Substitutions in a minibinder against a Bacillaceae glutaredoxin domain-containing protein

The starting design is a 93-residue minibinder that rests its first two helices against a glutaredoxin domain-containing protein from Bacillaceae. All structures and outcomes here are computed, not measured.

Target sequence: MGKRNVIVYTSNDCTHCARVLEKLSDWNVEYEEKNISENREYFKELQSKKIYGTPATFIDGEKILGFQERKLKQALKIRSDETFFVDTDSMNFS

Starting design: GNPIREIARLFVMALVEIPAEEIAPIIAKNFFEMLMDDDQEKVKKRLKPGDTKKFINELKKVGKTAKSKKEVRKRFMKAFSDFGKIVMKIINN

Predicted complex (target, then binder):
Amino acid sequence: MGKRNVIVYTSNDCTHCARVLEKLSDWNVEYEEKNISENREYFKELQSKKIYGTPATFIDGEKILGFQERKLKQALKIRSDETFFVDTDSMNFS
Amino acid sequence: GNPIREIARLFVMALVEIPAEEIAPIIAKNFFEMLMDDDQEKVKKRLKPGDTKKFINELKKVGKTAKSKKEVRKRFMKAFSDFGKIVMKIINN
């Protein structure tokens, strides 16, 4: 089963949140967004997890705070170093 | 964007229900967790425990003594920025 459980807690006025969501979309990763500015229950969820910052990304339960592209790739098991998927896709698409 | 402003807003929101004594150490931990792994190792080796304690105590003081949401945000952002400068000096040297 290759489907990942990806949750991103976001807030209004959060430029790093936008960057996380952009990268997940670029990588074709499905995610659930929980905006804590729009729903107090999402804020309480973050509080219960001892987190006072957004973006907070959970990948199969593993926590990544802030915009940390390398950590996101590693948790999602995206192999950018070898780039054979990226290079192959780019060549094939062009 | 200004990530410090966003964290300051979350601090203000949390203070409605949770005392600053509980929130402040968590914010310090979250700051550390946001660093890249290599930077975390430098900080673990070089950051004086007293600097972290001063940061936490200042956040507790802000929560106890500030008279408005605006004052909380302003003092939080200054404390966070001052601590951030100490950390960045370690990371960059």
């Amino acid at each position: 089963m290759g489907k990942r459980n990806v949750i991103v807690y976001t807030s209004n006025d959060c430029t790093h949140c936008a960057r996380v969501l952009e990268k997940l979309s670029d990588w074709n990763v499905e995610y659930e967004e929980k905006n804590i500015s729009e729903n107090r229950e999402y804020f309480k969820e973050l509080q219960s997890k001892k987190i006072y910052g957004t973006p907070a990304t959970f990948i199969d339960g593993e926590k990544i705070l802030g915009f940390q592209e390398r950590k996101l790739k590693q948790a999602l098991k995206i192999r950018s170093d070898e780039t054979f998927f990226v290079d192959t896709d780019s060549m094939n698409f062009s | 964007g200004n990530p410090i402003r966003e964290i300051a807003r979350l601090f203000v929101m949390a203070l409605v229900e949770i005392p600053a004594e509980e929130i402040a150490p968590i914010i310090a931990k979250n700051f550390f967790e946001m660093l890249m792994d290599d930077d975390q190792e430098k900080v673990k080796k070089r950051l004086k425990p007293g600097d972290t304690k001063k940061f936490i105590n200042e956040l507790k003081k802000v929560g106890k003594t500030a008279k408005s949401k605006k004052e909380v945000r302003k003092r939080f952002m200054k404390a966070f920025s001052d601590f951030g400068k100490i950390v960045m000096k370690i990371i960059n040297n």

From binder helix 1, E6 hydrogen-bonds to target S11 and T54, while L10, M13 and A14 cover a patch formed by target I36, F43, Y52 and G53. Helix 2 gathers I23, I26 and I27 around target Y52, then runs past target L65 toward Q68 and K71.

The first candidate changes A to L at position 14 in helix 1, where the alanine lies against target Y52. Applied to the starting design, the substitution is predicted to disfavor binding, and it is dropped. No reliable pose emerges, but there may be too little room beside the tyrosine for a larger side chain.

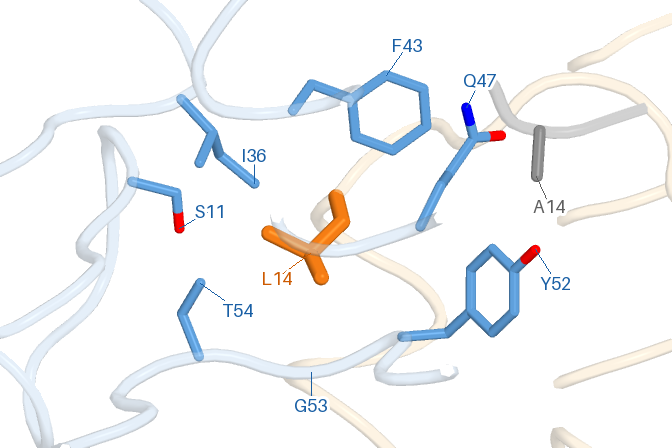
A to L at position 14, overlaid on the earlier pose, with the old side chain gray, the new one orange and target residues including F43 and Y52 blue. Dashes in these pictures mark polar contacts in a single prediction; the text follows the consensus of the predictions, so the two can differ.

Another candidate changes E to L at position 6, whose glutamate hydrogen-bonds to target S11 and T54 and touches C14. The model suggests that this leaves affinity lower than before, so the glutamate stays. The variant's placement is uncertain. Leucine's side chain cannot form hydrogen bonds, which probably makes it a poor partner for these hydroxyl-bearing residues.

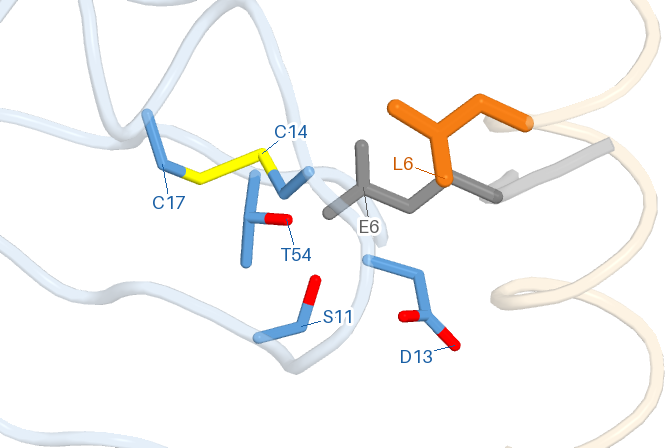
E to L at position 6, with target S11, C14 and T54.

In helix 2, N to Y at position 30 replaces an amide that hydrogen-bonds to the backbone of target K50 and Y52 and leans on L65. With tyrosine in place, the target is predicted to be engaged far worse than by the working design, which is still the starting sequence. The complex is not modelled with confidence, but a bulky ring seems unlikely to reproduce the amide's close approach to the backbone.

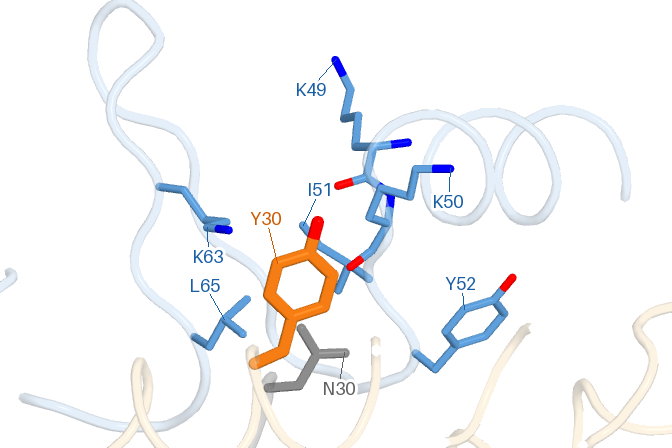
N to Y at position 30, overlaid on the earlier pose, with target K50, Y52 and L65.

The next candidate combines I to W at position 26 with N to F at position 30. The isoleucine touches target K50 and Y52, the same residues whose backbone the asparagine bonds to. Applied to the working design, the pair is predicted to strongly disfavor binding, and neither is kept. There is no dependable pose. Loss of the amide could suffice, given the tyrosine result, so the tryptophan's own effect is unknown.

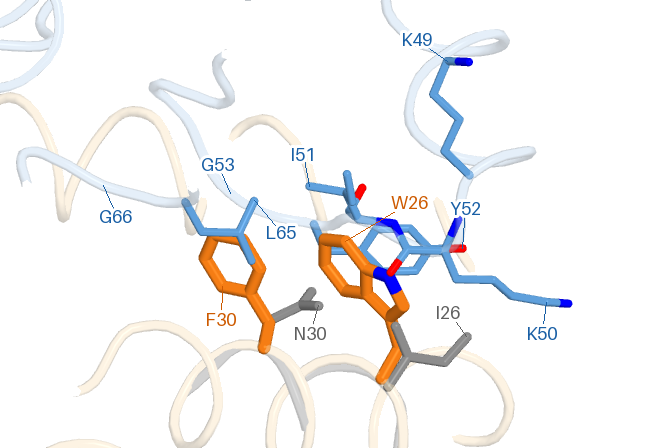
I to W at position 26 and N to F at position 30, overlaid on the earlier pose, with target K50, Y52 and L65.

I to R at position 23 alters another helix 2 residue that rests on target Y52. The model suggests that this lowers affinity, and the isoleucine is retained. The arginine cannot be located with confidence, though a flexible, charged chain is plausibly a poorer cover for the ring than a compact hydrocarbon.

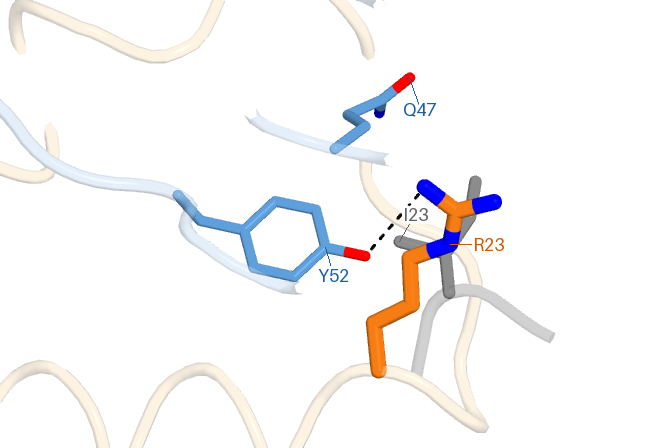
I to R at position 23, with target Q47 and Y52.

N to Q at position 30 lengthens by one methylene the side chain that bonds to the backbone of target K50 and Y52. With glutamine in place, predicted engagement of the target is far better, and this candidate becomes the working design. Glutamine keeps those bonds and the contact with target L65. Elsewhere, binder E6 trades its contact with target C14 for hydrogen bonds to T15, binder L10 reaches target T54, and binder G1 and P3 leave target T15 and H16. The longer reach may let the helices settle more favorably while the amide stays anchored.

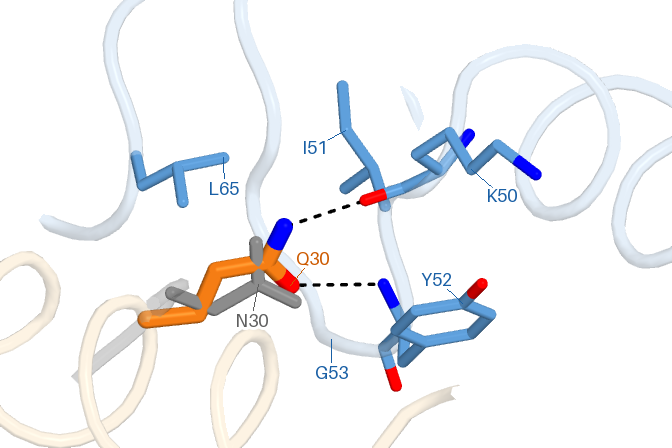
N to Q at position 30, with target K50, Y52 and L65.

Q to M at position 30 exchanges that backbone-bonded amide for a thioether of similar length. Applied to the working design, it is expected to strongly disfavor binding, so glutamine remains. No trustworthy pose is obtained. Length alone is apparently insufficient, and the target backbone probably needs a hydrogen-bonding partner here.

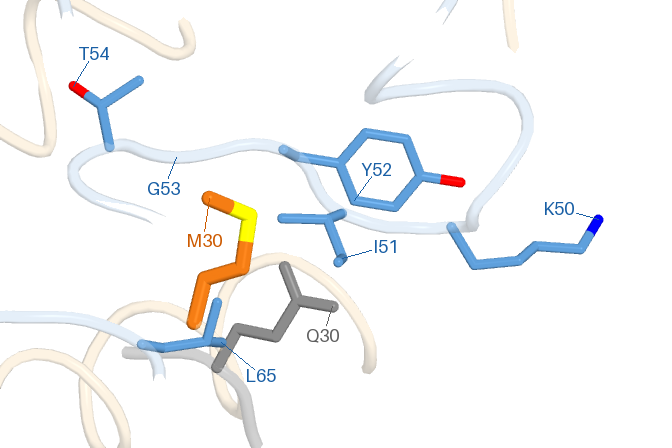
Q to M at position 30, overlaid on the earlier pose, with target K50, Y52 and L65.

D to G at position 37 falls in the loop after helix 2. In the working design, the aspartate lies against target Q68 and forms a salt bridge with R70. The model suggests that the substitution leaves affinity far higher than before, and it is carried forward. Glycine only grazes target F67 and Q68, but binder F11 now meets target G53. Binder E33 gains a salt bridge to target K71 and exchanges a backbone hydrogen bond to target Q68 for one made by its side chain. Glycine's flexibility may allow the loop to turn in a way that positions its neighbors better.

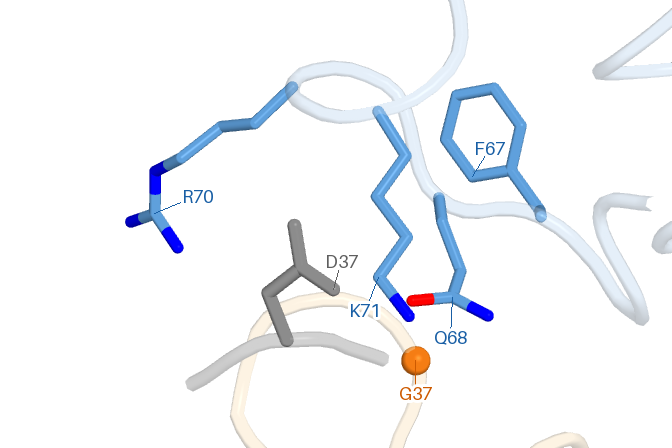
D to G at position 37, with target F67, Q68, R70 and K71.

I to L at position 23 moves a branch point in a side chain that contacts target Y52. With leucine in place, the target is predicted to be engaged far worse, and the working design is unchanged. Leucine still touches the tyrosine, so the contacts do not explain the loss. Together with the arginine result, it hints that isoleucine's particular shape matters.

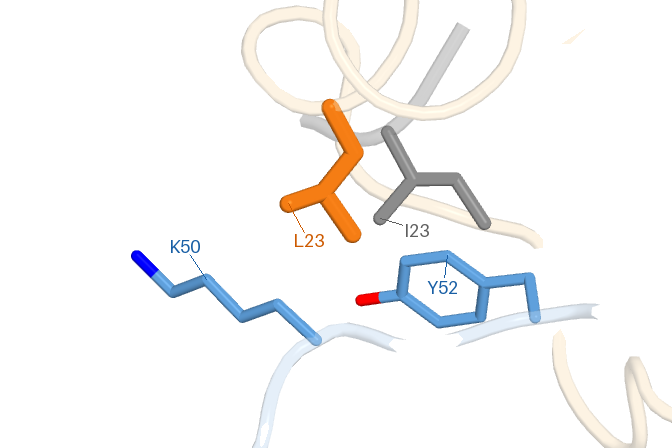
I to L at position 23, with target K50 and Y52.

D to H at position 38 replaces a loop aspartate that touches target Q68 and hydrogen-bonds to the backbone of E69 and R70. Applied to the working design, it disfavors binding in the model and is set aside. Histidine rests against target E69 without those bonds. Its larger ring may fit poorly at the start of this target helix.

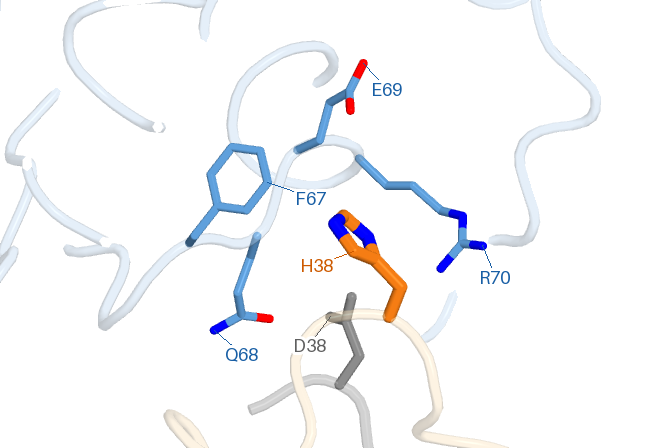
D to H at position 38, with target Q68, E69 and R70.

M to A at position 34 trims a helix 2 side chain that spreads over target G53, T54, L65 and G66. The model suggests that affinity stays about where it was, and the working design keeps methionine. Alanine makes only glancing contact with target H16, L65 and G66, while binder E33 switches its salt bridge from target K71 to K63. The contacts leave it unclear why the lost packing costs so little.

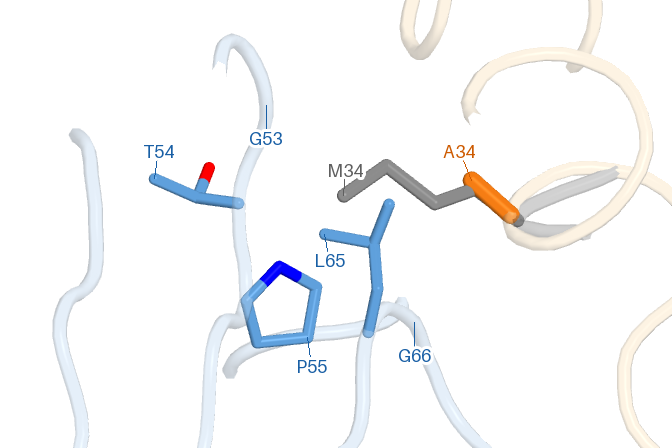
M to A at position 34, with target G53, T54, L65 and G66.

A helix 1 candidate pairs R to A at position 9 with L to V at position 10. The arginine only brushes target D13, whereas the leucine contacts target I36, F43, G53 and T54. With both in place, the target is predicted to be engaged better, and both enter the working design. Alanine has no persistent target contact, and valine retains target F43 and G53. Binder A14 also reaches target F43, while binder D38 loses its bond to the backbone of target R70. Smaller side chains may let helix 1 sit closer, but neither substitution can be credited alone.

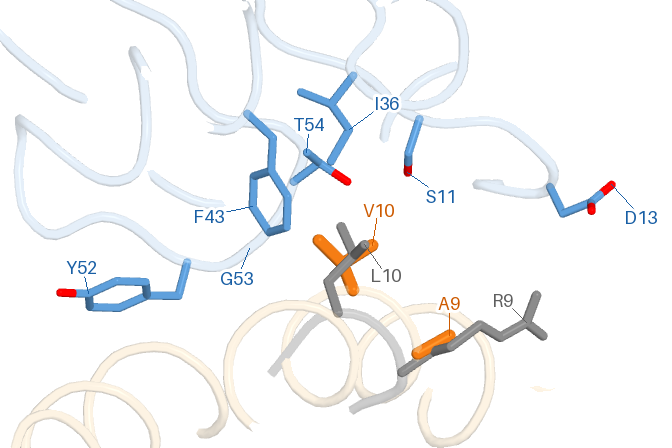
R to A at position 9 and L to V at position 10, with target D13, I36, F43 and G53.

V to H at position 10 is then combined with Q to L at position 40. The valine sits on target F43 and G53, and the glutamine, in helix 3, hydrogen-bonds to target Q68. Applied to the working design, the pair is computed to disfavor binding and is not adopted. Histidine touches target I36 and F43, and leucine finds no lasting partner. Binder A14 leaves target F43, although binder D38 regains its bond to target R70. A bulkier residue under helix 1, the missing bond to target Q68, or both could be responsible.

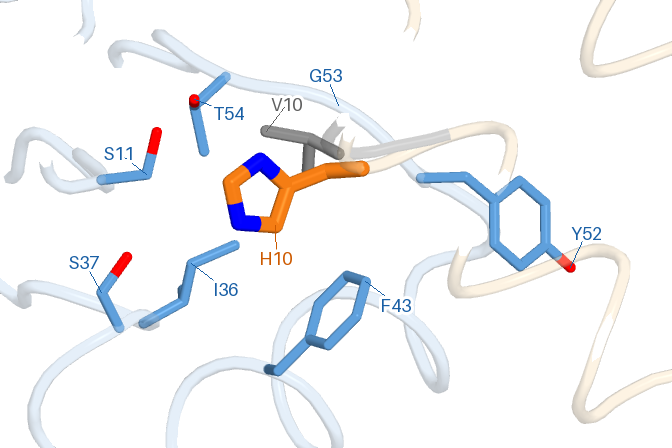
V to H at position 10, with target I36, F43 and G53.

Another candidate joins F to H at position 11 with I to L at position 27. Both original residues contact target Y52, and the phenylalanine also meets target G53. The model suggests that affinity is left essentially unchanged, and the pair is not carried forward. Histidine hydrogen-bonds to the backbone of target Y52, while leucine stays against that residue. The new bond may offset lost packing, although the individual effects cannot be separated.

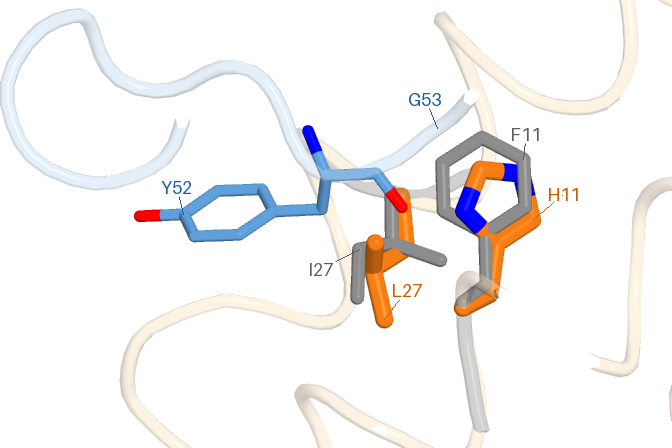
F to H at position 11 and I to L at position 27, with target Y52 and G53.

D to S at position 38 changes an aspartate that, in the current working design, simply lies against target Q68. With serine in place, the target is predicted to be engaged about as well as before, and aspartate is kept. Serine makes no consistent contact. The charge therefore seems dispensable in this setting, which fits the idea that histidine's bulk caused the earlier loss.

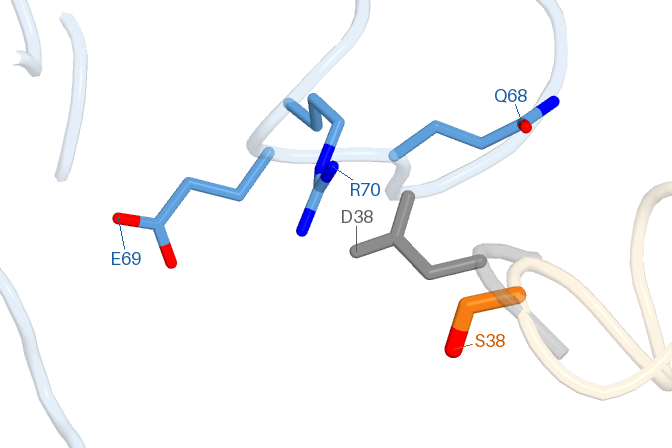
D to S at position 38, with target Q68, E69 and R70.

Q to N at position 30 shortens the residue that bonds to the backbone of target K50 and Y52 and touches L65. Applied to the working design, this reversal is predicted to disfavor binding, so glutamine stays. Asparagine holds only the bond to target Y52, although binder I26 gains contact with target K50. The shorter amide presumably spans the site less comfortably.

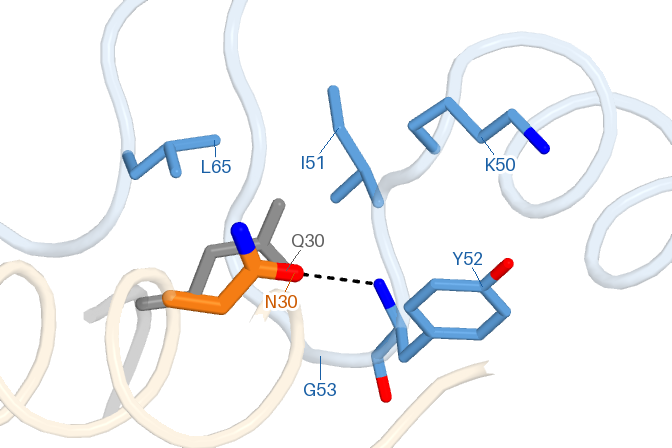
Q to N at position 30, with target K50, Y52 and L65.

The best design of the series carries R to A at position 9, L to V at position 10, N to Q at position 30 and D to G at position 37. Its interface is modelled with confidence, and its predicted binding is far better than that of the starting design.

Final design: GNPIREIAAVFVMALVEIPAEEIAPIIAKQFFEMLMGDDQEKVKKRLKPGDTKKFINELKKVGKTAKSKKEVRKRFMKAFSDFGKIVMKIINN

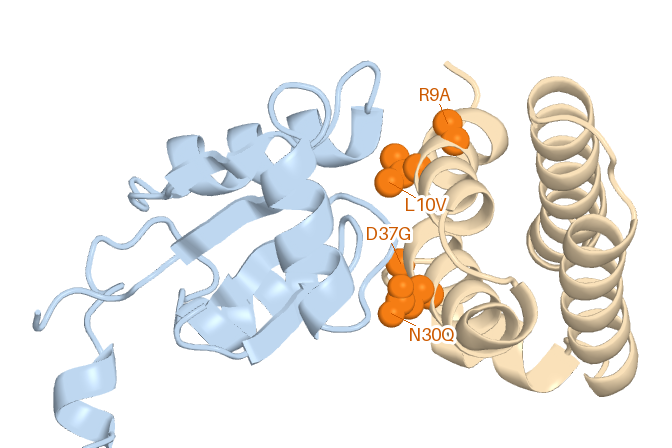
The final complex, with the target pale blue, the binder pale orange and the side chains that differ from the start as orange spheres.

Against this target, the predictions favor a binder that surrounds target Y52 with nonpolar side chains and offers an amide to the backbone of target K50 and Y52. Binder F11, A14, I18, I23, I26 and I27 provide the enclosure, with alanine preferred to leucine at position 14 and isoleucine preferred to leucine or arginine at position 23. Glutamine is the favored amide at position 30, where asparagine does less well and every candidate with methionine or an aromatic ring does far worse.

On either side of that center, the predictions favor a hydrogen-bonding glutamate at binder position 6 near target T15, and glycine at position 37, with binder E33 and Q40 serving the polar patch at target Q68 and K71. A compact valine at position 10 against target F43 is also favored, though only shown together with alanine at position 9. Position 34 tolerates alanine, position 38 tolerates serine, and positions 11 and 27 jointly tolerate histidine and leucine. The changes to avoid, by these predictions, are added bulk at positions 14 and 38, a different shape at position 23, and loss of the hydrogen-bonding groups at positions 6 and 30.